User: The target is a plasmid stabilization protein from the Parcubacteria group.

Target sequence: MTRIFFRPKALAGLGVAPRKYQLIINEAIRILEQGLFPPHTKKLEDSMDGYRTRVGRWRILFTLKSGEIEVVDIFLKKGKSDYKRRY

Starting nanobody, numbered sequentially: QVQLQESGGGLVQAGGSLRLSCAASGGTSSIDAVGWFRQAPGKEREFVAASLASGAFTYYADSVRGRFTISRDNAKNTVYLEMNSLKPEDTAVYYCAARAKGDEIVVDGPDYDFWGQGTQVTVSS

The two are predicted to dock like this:
């Protein structure tokens, strides 16, 4: 069974997202739990086991290892983003 | 300190519906997750549903997905579990649980900080 962890900043980011994006992000996390990648997911080369999923201008940063999903950050991309600093 | 009070349990026929309430008081601004758990006689307590980030994230055990809905009224500091299409297998004591802000959370894990006393739900066949 896949465990899902949320870091506090990921919860804060999700909480300020518009409701329609909250619903889409919820579904993306459910897809991850099923062992699949949501659309628009890329592995980040500068992060150990780090991934990024894009939903419109929103980004879900997570790690995936050993049956665990850690949701690191959820944020609105406002320009250049340094994903490494967010981990 | 946070206190949780469940209500809304009772006896219902199979196929029926109930709505459970979890009223929170005392320091509730520090709460970032509320979950529902249940325990049937002779069984271990199991996860039912969770509401995180003031309802922005909801998650359900597979056994209740599509039949149960978790929601909240932030003005009343109350979380609800709407239970539809109830089955005899849903018979249990239902517990509300809450988690303080600041720590990473396992959505369906045992690391909730505050627990209510429970409310009995009995579904007759």
């Amino acid at each position: 069974m896949t465990r899902i962890f949320f870091r506090p900043k990921a919860l804060a980011g999700l909480g300020v997202a518009p409701r329609k994006y909250q619903l889409i992000i919820n579904e993306a996390i459910r897809i991850l739990e099923q062992g699949l990648f949501p659309p628009h997911t890329k592995k980040l080369e500068d992060s150990m086991d780090g991934y990024r999923t894009r939903v419109g201008r929103w980004r879900i940063l997570f790690t995936l290892k050993s049956g665990e999903i850690e949701v690191v950050d959820i944020f609105l991309k406002k320009g250049k983003s340094d994903y490494k600093r967010r981990y | 300190q946070v206190q949780l009070q469940e209500s809304g349990g009772g006896l219902v026929q199979a196929g029926g519906s109930l709505r459970l309430s979890c009223a929170a008081s005392g320091g509730t601004s520090s709460i970032d997750a509320v979950g529902w758990f249940r325990q049937a006689p002779g069984k271990e307590r199991e996860f039912v549903a969770a509401s995180l980030a003031s309802g922005a994230f909801t998650y359900y055990a597979d056994s209740v997905r599509g039949r149960f809905t978790i929601s909240r009224d932030n003005a009343k500091n109350t979380v609800y579990l709407e239970m539809n299409s109830l089955k005899p297998e849903d018979t249990a004591v239902y517990y509300c649980a809450a988690r303080a802000k600041g720590d990473e959370i396992v959505v369906d894990g045992p690391d909730y900080d505050f627990w209510g006393q429970g409310t009995q739900v009995t579904v007759s066949s």

Advisor: Every structure and binding effect described here is a computational prediction, not a measurement.

User: The first variant puts F57Y and Y59H in the nanobody's CDR2. The start has no reliable pose, so the old contacts are unknown. Tighter or looser predicted binding?

Advisor: Looser. There is still no dependable pose to explain why.

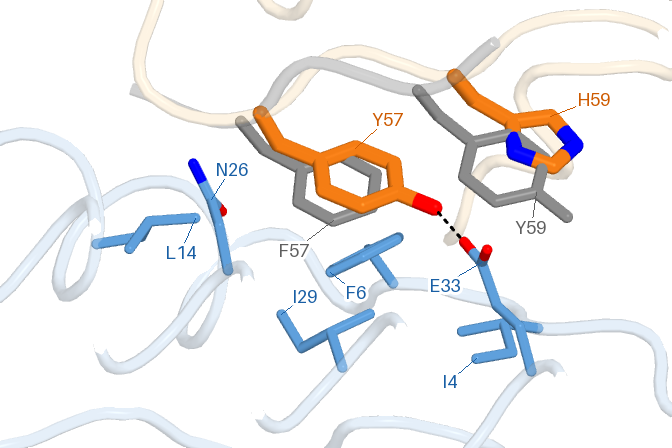
F57Y and Y59H with target F6, L14 and E33; old side chains are gray, new ones orange and target residues blue. Throughout, dashed lines are the polar contacts of just the one model drawn; the text counts only contacts that most of the models share.

User: Do A100R and I105V, in CDR3 and also without known contacts, sacrifice binding strength?

Advisor: Yes, predicted strength drops. The pose stays uncertain, and neither mutation can be singled out.

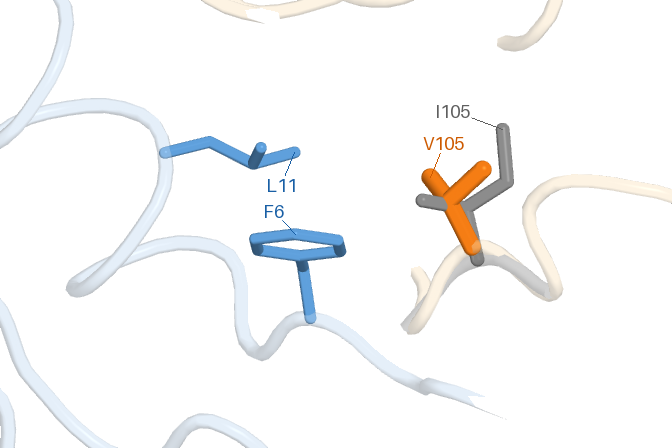
I105V with target F6 and L11.

User: Where does I105V with D108T, another CDR3 position without known contacts, stand against the start?

Advisor: Ahead in the predictions, and both mutations carry forward. A pose emerges: V105 makes a backbone hydrogen bond with target F6 and rests against L11. T108 touches target M1 and I4 and hydrogen-bonds to the T2 and I4 backbones. CDR3 appears to pair with a target strand, which suits β-branched valine and threonine, though neither is tested alone.

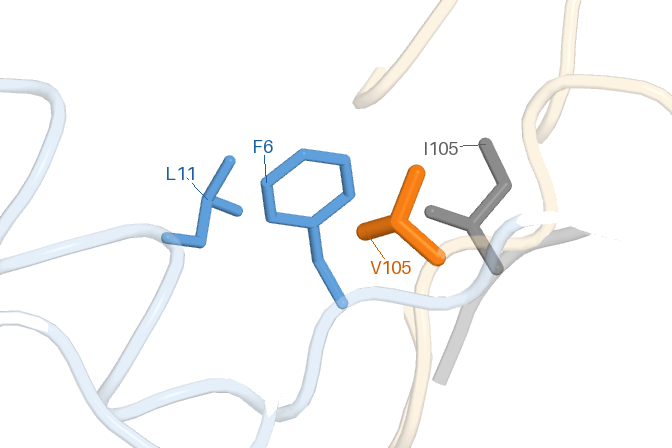
I105V with target F6 and L11.

User: V105 now meets target F6 and L11. Tighter or looser after V105L?

Advisor: Much looser, as modelled, with no reliable pose. Leucine is larger and less inclined to form strands, so it may fit this pairing poorly.

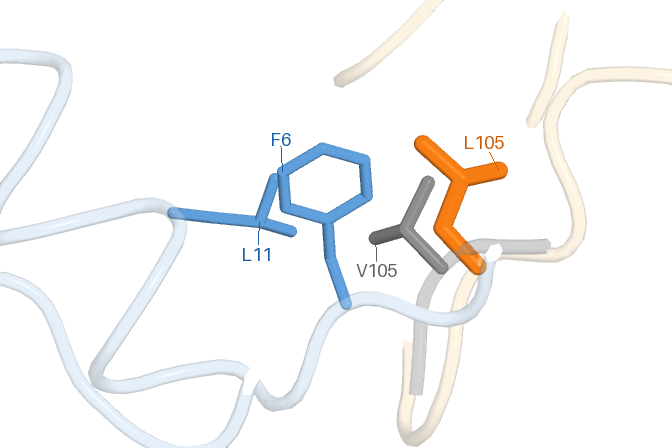
V105L with target F6 and L11.

User: In CDR3, V107 bonds backbone to backbone with target I4 and touches F6, while D111 forms a salt bridge with target R3. Do V107A and D111E sacrifice strength?

Advisor: Yes, predicted strength falls sharply and the pose becomes uncertain. Alanine offers less hydrophobic surface, and glutamate may misplace the charge; either could be responsible.

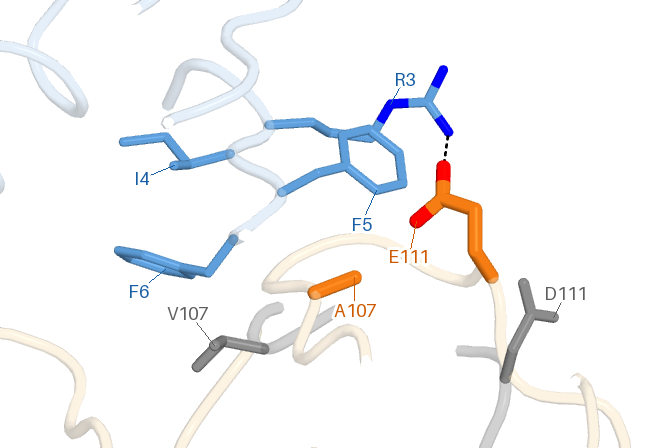
V107A and D111E with target R3, I4 and F6.

User: A53 in CDR2 has no steady contact. E104 in CDR3 touches target F5 and R7, near the like-charged E70. Where do A53G and E104R stand against the best design so far?

Advisor: Ahead in predicted binding, so both are kept. R104 lies against target F5 and forms salt bridges with E68 and E70, while G53 grazes L11. Turning repulsion into attraction is a plausible cause, though G53 may contribute.

Elsewhere, A56 gains a backbone hydrogen bond to target N26, F57 reaches target L14, and V107 nestles against target I4. T108 loses its hydrogen bonds, and framework F47 leaves target M1.

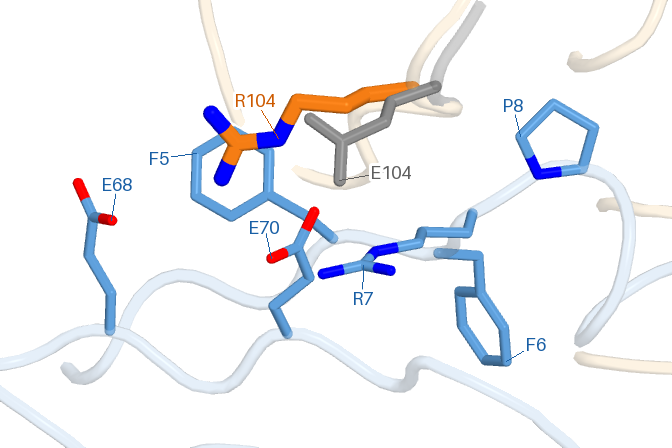
E104R with target F5, E68 and E70.

User: Y59 leans on and hydrogen-bonds to target E33, and D103 in CDR3 brushes target F6, R7 and P8. Tighter or looser after Y59G and D103Y?

Advisor: Far looser in the prediction, with no trustworthy pose. Glycine removes the ring and hydroxyl that meet target E33, but the bulky new tyrosine could also interfere.

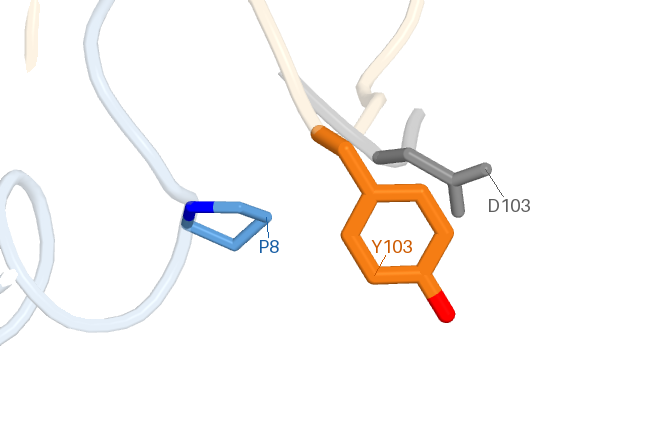
D103Y with target P8.

User: R104 touches target F5 and bridges to E68 and E70. Does R104N sacrifice strength?

Advisor: Yes, the predicted loss is large. N104 only skims target F5, F6 and E70. Short and neutral, it cannot form salt bridges, suggesting that reach and positive charge matter here.

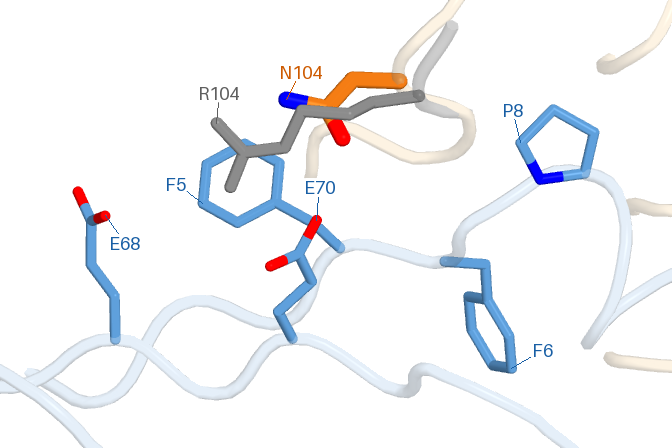
R104N with target F5, E68 and E70.

User: F57 sits against target F6, L14, N26 and I29. Where does F57I stand?

Advisor: Far behind the best design so far in predicted binding, and without a reliable pose. Isoleucine is hydrophobic too, but probably cannot cover this patch as a flat ring does.

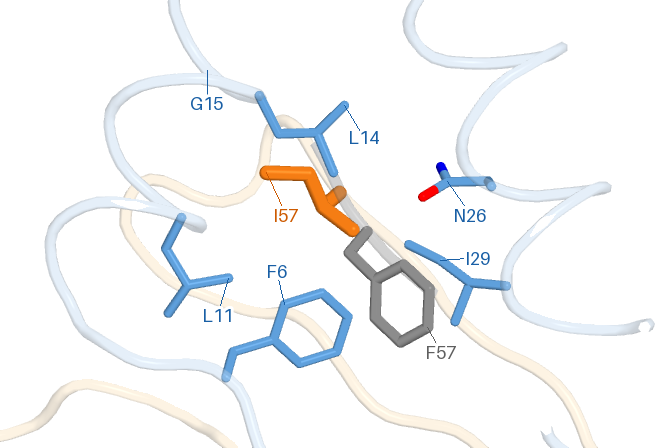
F57I with target F6, L14, N26 and I29.

User: T58 in CDR2 hydrogen-bonds through its backbone to target N26. Tighter or looser after T58N?

Advisor: Neither, really, in the prediction, so T58 stays. N58 keeps the same bond, presumably because it does not depend on the side chain.

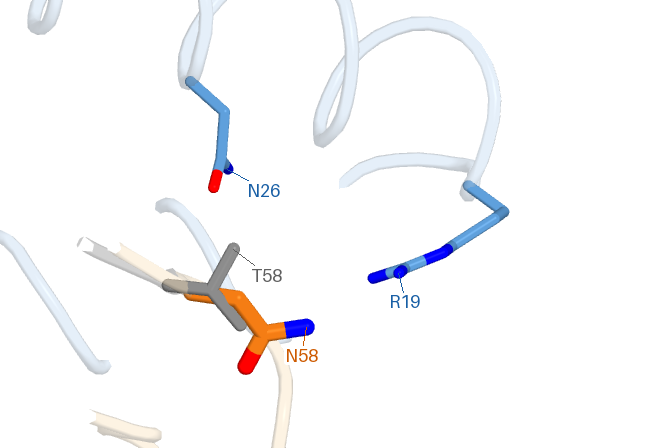
T58N with target R19 and N26.

User: The backbone of G55 in CDR2 hydrogen-bonds to target R19, and F57 covers the patch around target F6. Do G55S and F57M sacrifice strength?

Advisor: Yes, predicted binding is much weaker, with no settled pose. Serine may restrict a turn that needs glycine, or flexible methionine may replace the ring poorly.

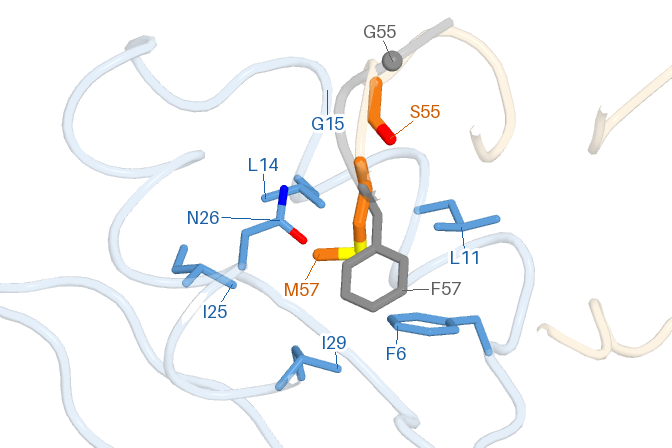
G55S and F57M with target F6, L14, N26 and I29.

User: Where do F57N and Y59I stand, replacing the rings on that patch and on target E33?

Advisor: Far behind, as computed, with the pose uncertain. Asparagine is small and polar for a mostly hydrophobic patch, and isoleucine cannot supply tyrosine's hydrogen bond. Both may hurt.

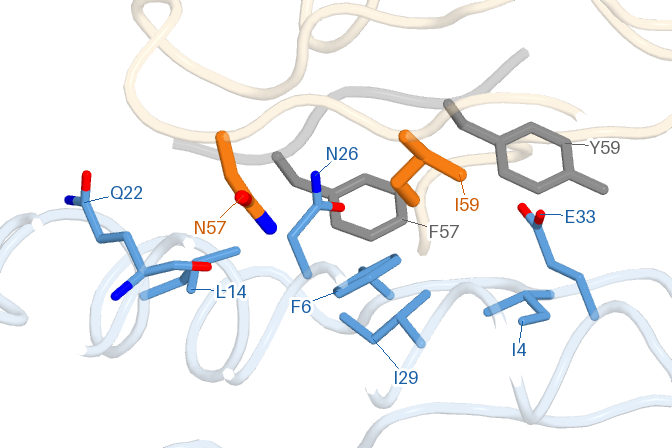
F57N and Y59I with target F6, L14, I29 and E33.

User: Tighter or looser after F57L alone, at the contact with target F6, L14, N26 and I29?

Advisor: Much looser in the model, and no dependable pose remains. Together with F57I, this suggests that hydrophobicity is insufficient without phenylalanine's shape.

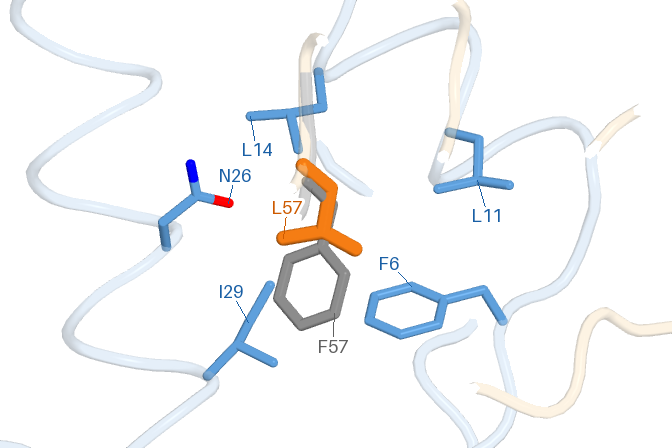
F57L with target F6, L14, N26 and I29.

User: Do F57W on that patch and R104K, at the contact with target F5, E68 and E70, sacrifice strength?

Advisor: Yes, a great deal of predicted strength. W57 touches target L14, Q22 and N26 but misses F6 and I29. K104 touches target F5 and E70 without salt bridges, and A56 loses target L14 and N26.

Some contacts appear: framework D62 bridges to target R30, T108 bonds to the target I4 backbone, and P110 touches target R3. These apparently cannot compensate. Tryptophan may be too large, or lysine a poor substitute for arginine's broad charged tip.

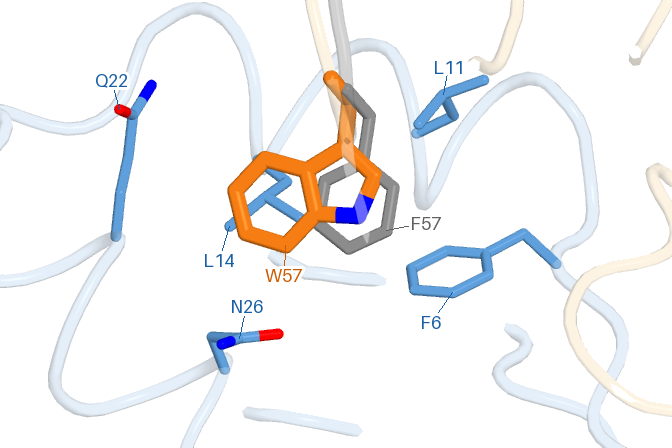
F57W with target F6, L14, Q22 and N26, the old binder overlaid on the new pose.

User: Where does F57D with R104K stand, changing those same contacts?

Advisor: Far behind in predicted binding, with no reliable pose. Burying aspartate against hydrophobic residues is probably costly, though lysine may share the blame.

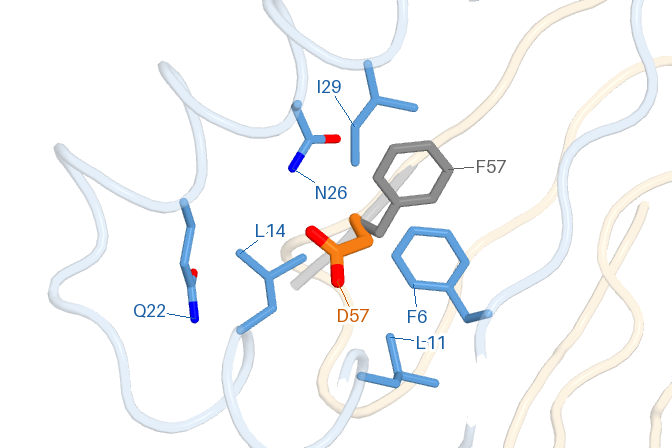
F57D with target F6, L14 and I29, the variant overlaid on the earlier design's pose.

User: F57 covers the target F6 patch, while T108 now only brushes target R3. Tighter or looser after F57T and T108D?

Advisor: Far looser, as predicted, and the pose is uncertain. Threonine likely leaves the patch underfilled. T108D also restores the starting aspartate, and their effects cannot be separated.

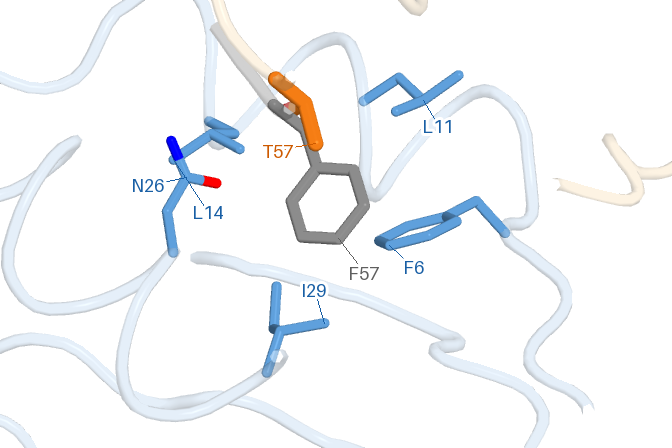
F57T with target F6, L14, N26 and I29.

User: Do G55Q, at the backbone bond to target R19, and F57R, on the target F6 patch, sacrifice strength?

Advisor: Yes, predicted strength falls steeply, with no clear pose. Arginine brings charge to a mostly nonpolar surface, and glutamine may strain the loop.

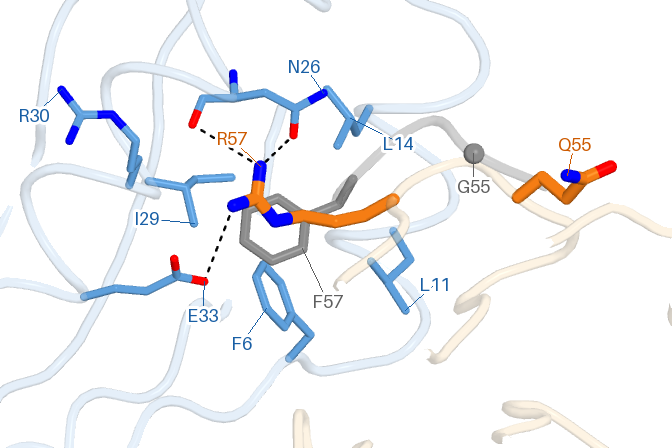
G55Q and F57R with target F6, L14, I29 and R30.

User: V106 in CDR3 rests on target F5. Where does V106P stand against the best design so far?

Advisor: Far ahead in predicted binding, and it is kept. P106 still rests on target F5, and R104 loses its bridge to target E70, so the contacts do not explain the gain. Proline may hold the backbone in shape between V105 and V107, which both pair with the target strand.

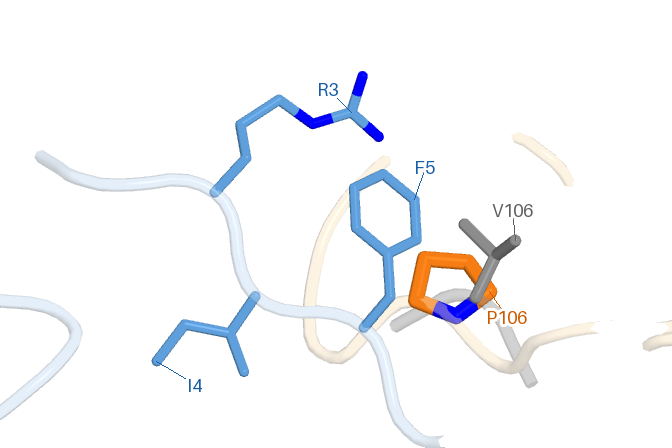
V106P with target R3, I4 and F5.

User: Which design is best overall?

Advisor: The one carrying A53G, E104R, I105V, V106P and D108T. It is predicted to bind far better than the start, with a confidently modelled interface.

Final sequence: QVQLQESGGGLVQAGGSLRLSCAASGGTSSIDAVGWFRQAPGKEREFVAASLGSGAFTYYADSVRGRFTISRDNAKNTVYLEMNSLKPEDTAVYYCAARAKGDRVPVTGPDYDFWGQGTQVTVSS

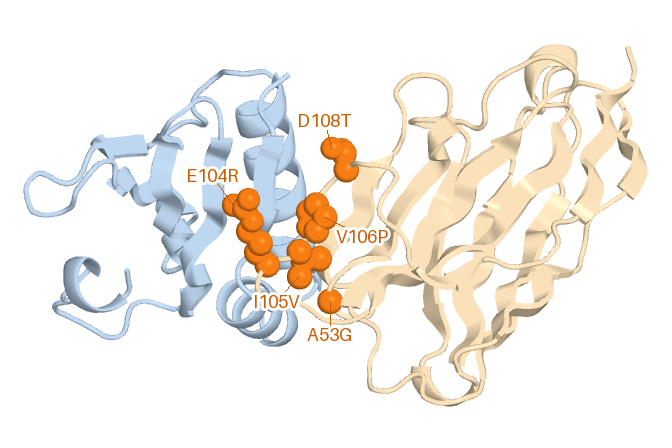
The final complex, with the target pale blue, the binder pale orange and side chains that differ from the start as orange spheres.

User: What does this target want from a binder?

Advisor: The predictions favor a CDR3 that pairs backbones with target I4 and F6, using valines at binder 105 and 107 and proline between them, against target F5. At binder 104 they favor arginine, which touches target F5 and reaches E68.

In CDR2 they favor phenylalanine at 57, covering target F6, L14, N26 and I29, with binder L52 and A56 adding hydrophobic contact. Binder Y59 meets target E33, though it is never mutated alone. Binder 58 bonds through its backbone and accepts threonine or asparagine.

They argue against leucine at 105, asparagine at 104, and isoleucine or leucine at 57. Every other replacement of F57 also fares worse, as do variants that replace G55 or shrink V107, but always alongside a second mutation, so those warnings are less certain.